Client: My target is a DOD-type homing endonuclease domain-containing protein from the Patescibacteria group: MSYYRTLPISDDKNLRAYIIGLAIGDGNLSNPNGRATRLRITCDKKYPDLIKRISRSLQLLLPKNRIGVYDRKTCADVMVYSNQLENILGWKVGLGSKYTQNVSTPKWIFDNKDHRINYLKGLIETDGSIYLDRGYKMVIFSTINLQLANEVKQLITSLGFTPKLYTIKPPINSKWNQKVKYHIRLSKDVQKFLDLVKPNKS

My starting design is an 83-residue minibinder: GEAEIQRVYEEVMAAIYFLARKFRGDGEIKDLLKAMLTLLVSVRNSGDKEDARRLRRLARRAARSSDRDMRRLGRLVLAFLDM

How does it sit?

Consultant: All structures and outcomes here come from computation, not experiment. The binder's helix 2 lies across target strand residues including S129, Y131, Y166, I168 and H183. Helix 1 rests on the target loop at P170 to I172, while helix 3 meets target Y131, D133 and R185. This is our initial working design.

Client: Where does the G27V variant land relative to it?

Consultant: Far below it in the predictions. Binder G27, in helix 2, only grazes target K46, and with valine no reliable pose emerges. A branched side chain may not fit, or the backbone may need glycine's flexibility.

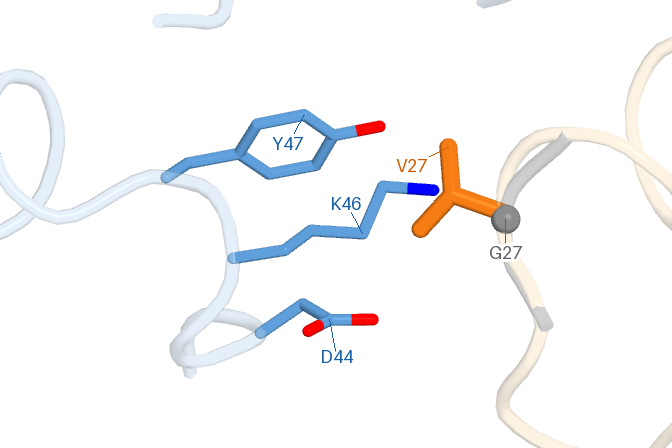
G27V overlaid on the earlier pose near target D44, K46 and Y47, with the old side chain gray, the new one orange and target residues blue. Dashes in these pictures mark polar contacts in a single prediction; the description keeps to bonds found in a majority of the models.

Client: Would L32K make the binder better?

Consultant: Probably not; it looks far worse. The helix 2 leucine rests against target Y131, and the lysine variant cannot be placed with confidence. Trading a hydrophobic contact for a charge beside that ring is a plausible cost.

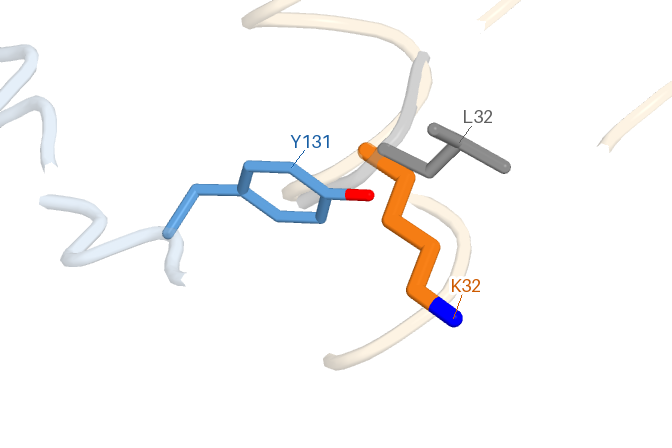
L32K overlaid on the earlier pose beside target Y131.

Client: Is binding stronger or weaker with D48E?

Consultant: Weaker, by prediction. Binder D48, in a loop, scarcely reaches target K164. The longer glutamate forms a salt bridge with it, but binder K34 loses its packing against target H183. The new ion pair may not repay that loss.

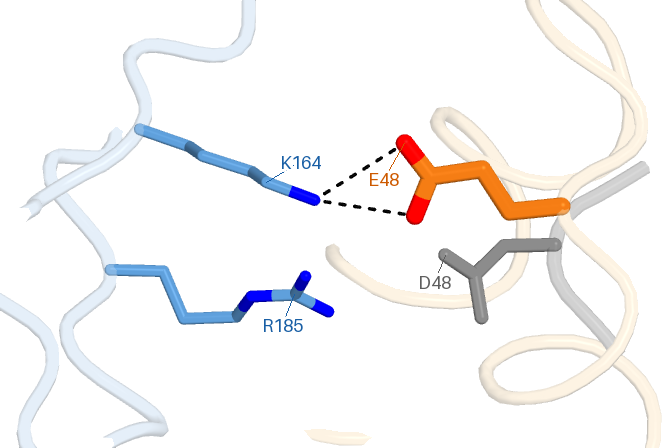
D48E with target K164 and R185.

Client: Should I prioritize D48R when choosing which binders to make?

Consultant: No, deprioritize it; predicted binding falls sharply, and no dependable pose remains. Arginine would put a positive charge near target K164, so repulsion may contribute, though glutamate shows that keeping the negative charge is not enough.

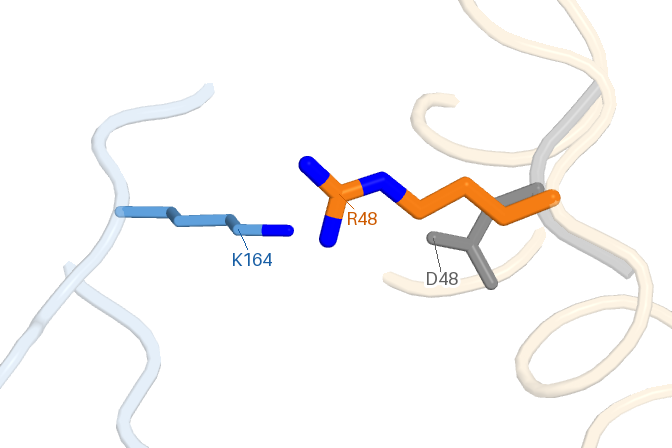
D48R overlaid on the earlier pose near target K164.

Client: Where does R57T rank against the working design?

Consultant: Far below it, as computed. Binder R57, in helix 3, sits near the similarly charged target R134, so replacing it might seem helpful. Yet the variant has no convincing pose, which the contacts do not explain.

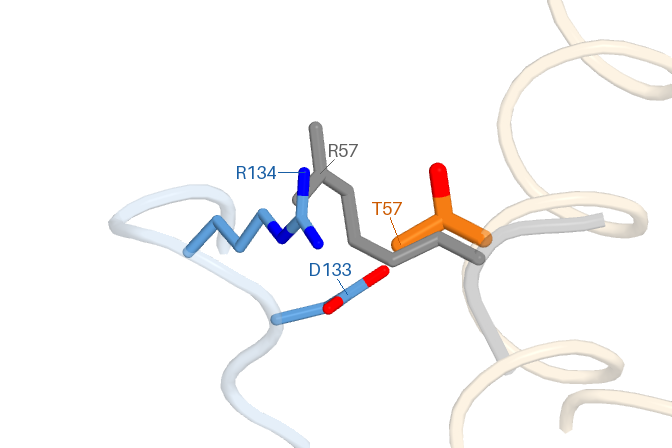
R57T with target D133 and R134.

Client: Would D51I improve the binder?

Consultant: Probably not; it looks much worse. Binder D51, in helix 3, forms a salt bridge with target R185. Isoleucine cannot pair with that charge, which may be why the variant's placement becomes uncertain.

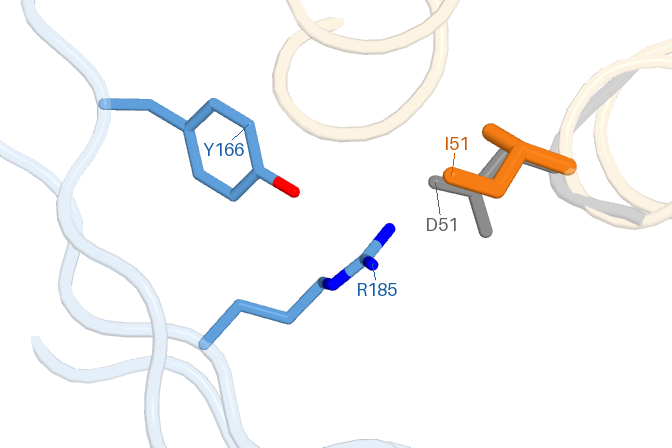
D51I overlaid on the earlier pose near target Y166 and R185.

Client: Pick the word for binding with S46T: stronger or weaker?

Consultant: Much stronger, in the predictions, so this becomes the working design. Neither serine nor threonine at this helix 2 position keeps steady contact with the target. Elsewhere, binder E10 gains a hydrogen bond to the backbone of target I172, and binder K34 now hydrogen-bonds to the backbone of target D127 and touches target S142. The extra methyl group may act indirectly, by adjusting how the helices sit.

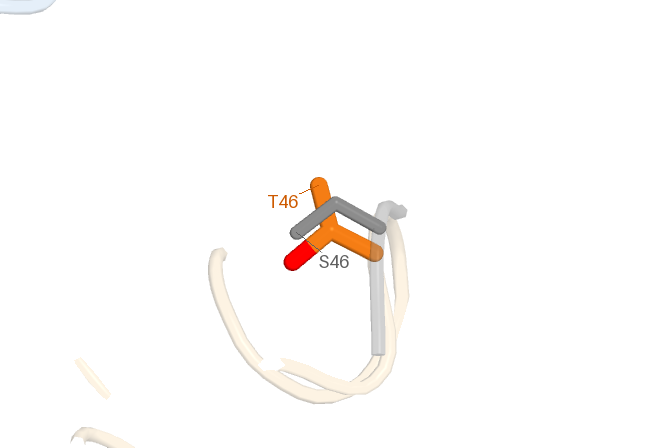
S46T, with no target residue close enough to draw.

Client: Should I prioritize adding E10Q?

Consultant: No; expected binding drops steeply. In helix 1, glutamine keeps the hydrogen bond to the backbone of target I172, but its packing shifts from that residue to target P171. Binder K34 also loses contact with target I140. The shift or the missing charge may matter, since the hydrogen bond alone does not suffice.

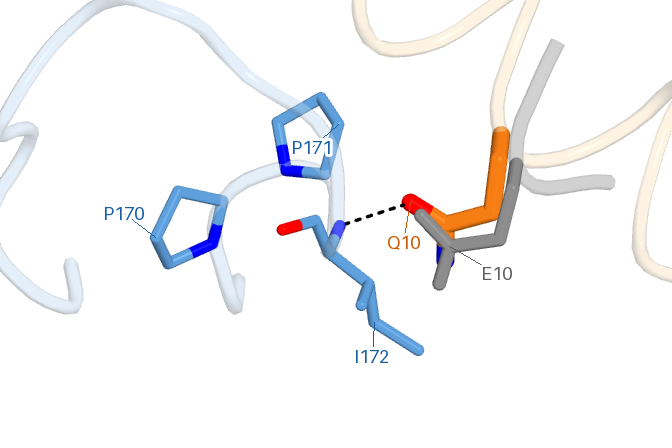
E10Q with target P170, P171 and I172.

Client: Where does the L37E variant land?

Consultant: Above the working design in the predictions, so it is carried forward with S46T. The helix 2 leucine lies against target I168 and H183. Glutamate keeps the H183 packing, hydrogen-bonds to that histidine and forms a salt bridge with target K181, while binder L32 regains contact with target Y131. An acid seems to suit this spot because it has charged and polar partners within reach.

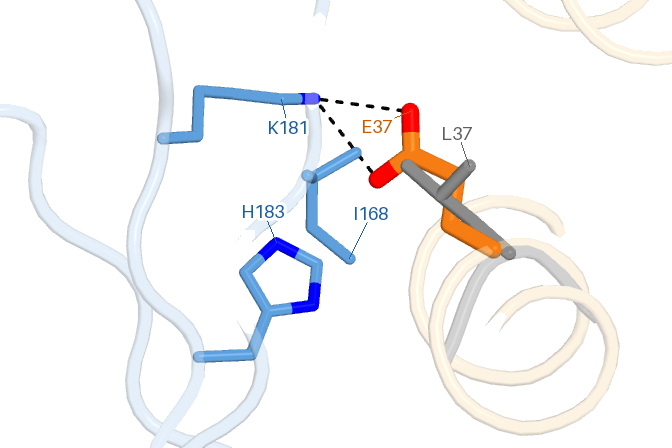
L37E with target I168, K181 and H183.

Client: Would M13K make that design better?

Consultant: Probably not; it looks far worse. Binder M13, in helix 1, only brushes target I168, K169 and P171, yet lysine leaves no trustworthy pose. A positive charge may be unwelcome beside nonpolar residues and another lysine.

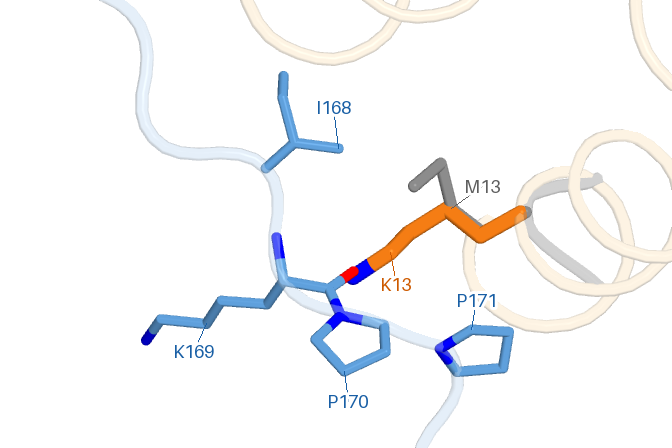
M13K overlaid on the earlier pose near target I168, K169, P170 and P171.

Client: Stronger or weaker with K34V?

Consultant: Stronger, as modelled, and it joins S46T/L37E in the working design. The helix 2 lysine hydrogen-bonds to target S129 and the D127 backbone, and lies against target I140 and S142. Valine gives up those bonds and nestles against S129 and I140, while binder E37 gains contact with target I168. A compact hydrophobic group may fit this strand surface without the cost of partly burying a charge.

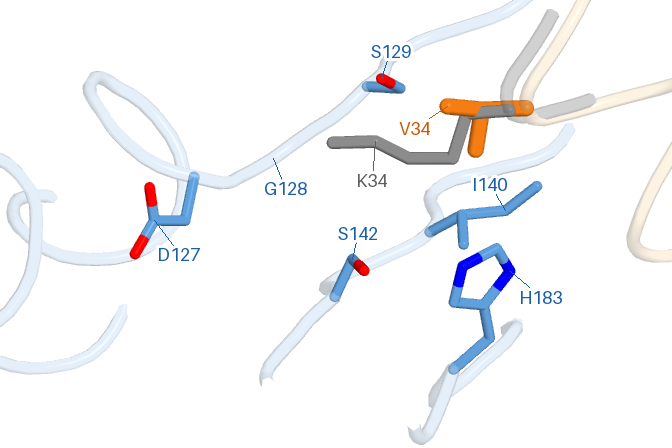
K34V with target D127, S129, I140 and S142.

Client: Does M13I deserve priority?

Consultant: Not particularly; predicted binding is about unchanged, so M13 stays. Isoleucine sits more firmly against target I168 and P171, and binder E37 gains a hydrogen bond to target H183. However, binder E10 trades its hold on target I172 for packing against P171, and binder A14 loses that proline. The gains and losses may cancel.

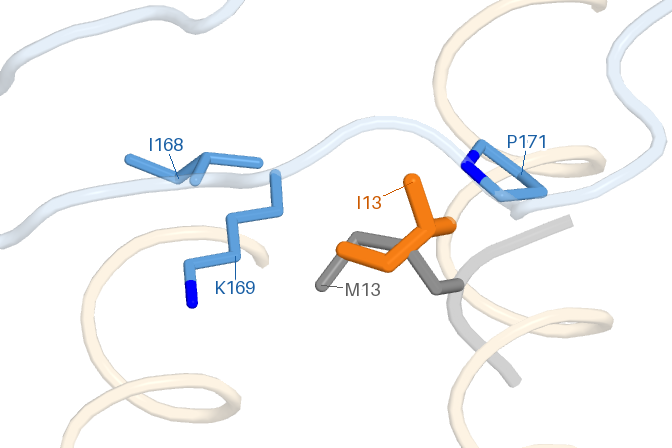
M13I with target I168, K169 and P171.

Client: Where does V41R fall relative to the working design?

Consultant: Far below it, by prediction. Binder V41, in helix 2, tucks against target Y166 and I168, and the arginine variant finds no reliable placement. That hydrophobic patch probably cannot accommodate a long, charged side chain.

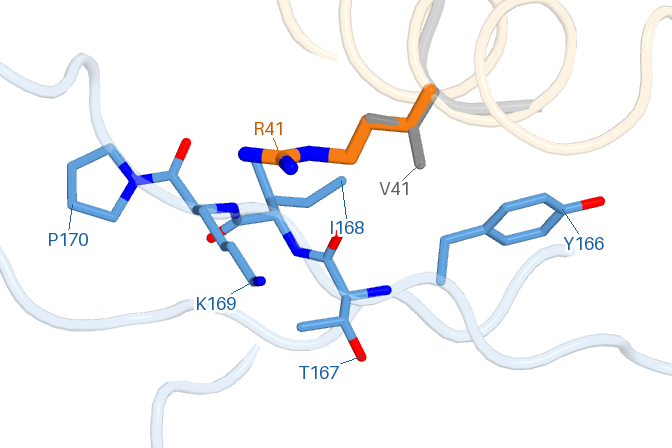
V41R overlaid on the earlier pose near target Y166, T167 and I168.

Client: Would R57A make the binder better?

Consultant: Probably not; it looks unchanged, so R57 stays. In the working design, this arginine forms a salt bridge with target D133 but also sits near target R134. Alanine makes no lasting contact, perhaps shedding attraction and repulsion together. Arginine is thus dispensable here, and the R57T result may reflect threonine's poorer fit in helices or that trial's different background.

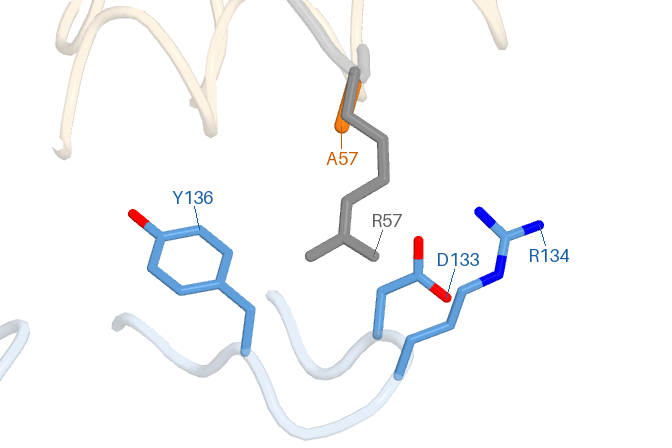
R57A with target D133, R134 and Y136.

Client: Is binding stronger or weaker with V34I?

Consultant: Neither; it is computed to be about equal, and V34 stays. Both side chains rest against target S129 and I140, suggesting room for an extra carbon but no reward for it.

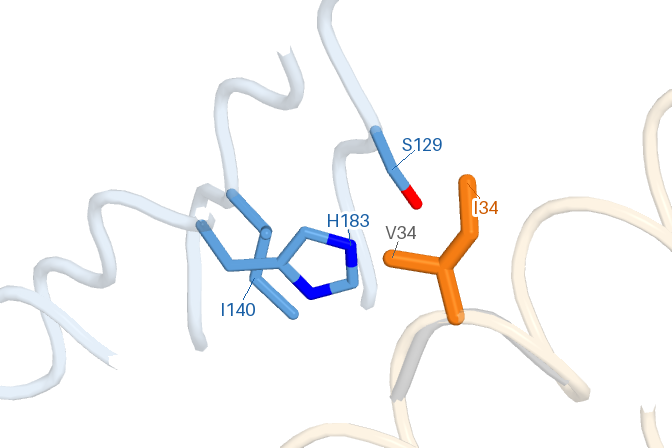
V34I with target S129, I140 and H183.

Client: Should I prioritize R60E?

Consultant: No particular reason; expected binding is about the same, so R60 stays. Neither residue at this helix 3 position steadily touches the target. Binder R54 no longer sits near the like charge of target R185, but that brings no evident benefit.

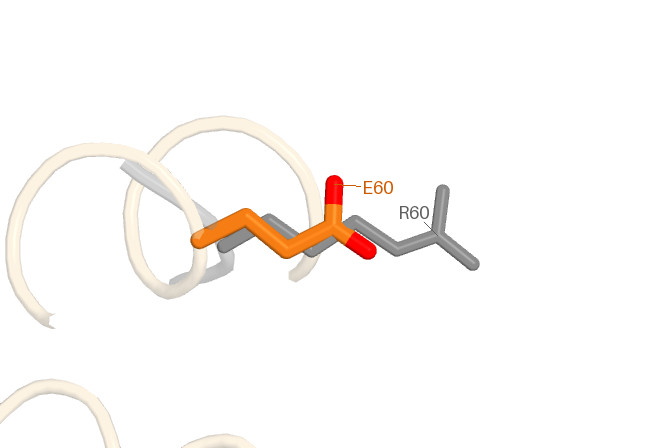
R60E, with no target residue close enough to draw.

Client: Which design ranks highest overall?

Consultant: K34V/L37E/S46T, which ranks far above the start and has a confidently predicted interface: GEAEIQRVYEEVMAAIYFLARKFRGDGEIKDLLVAMETLLVSVRNTGDKEDARRLRRLARRAARSSDRDMRRLGRLVLAFLDM

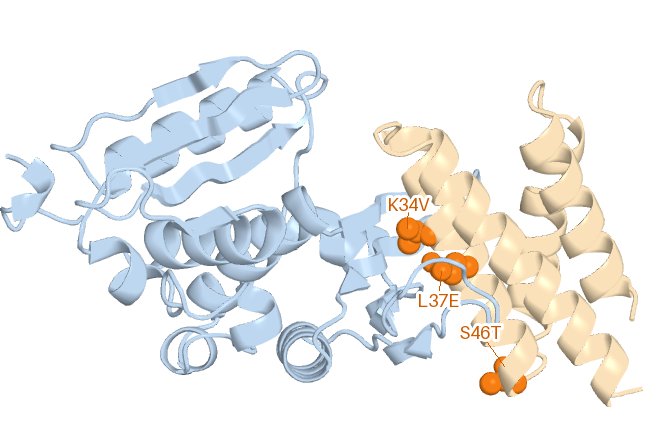
The whole final complex, with the target pale blue, the binder pale orange and the K34V/L37E/S46T side chains as orange spheres.

Client: What does this target want from a binder?

Consultant: The predictions favor a largely hydrophobic helix 2 face, with binder L32 against target Y131, valine or isoleucine at 34 against target S129 and I140, and V41 against target Y166 and I168. They also favor well-placed acids: binder E37 by target K181 and H183, D51 by target R185, and E10 by target I172. Threonine is preferred at binder position 46, apparently for an indirect effect.

They argue against mutations that put a positive charge at binder positions 13, 32, 41 or 48, and against valine at 27, glutamate at 48 or threonine at 57. Isoleucine at 13, alanine at 57 and glutamate at 60 look tolerated, with no predicted gain.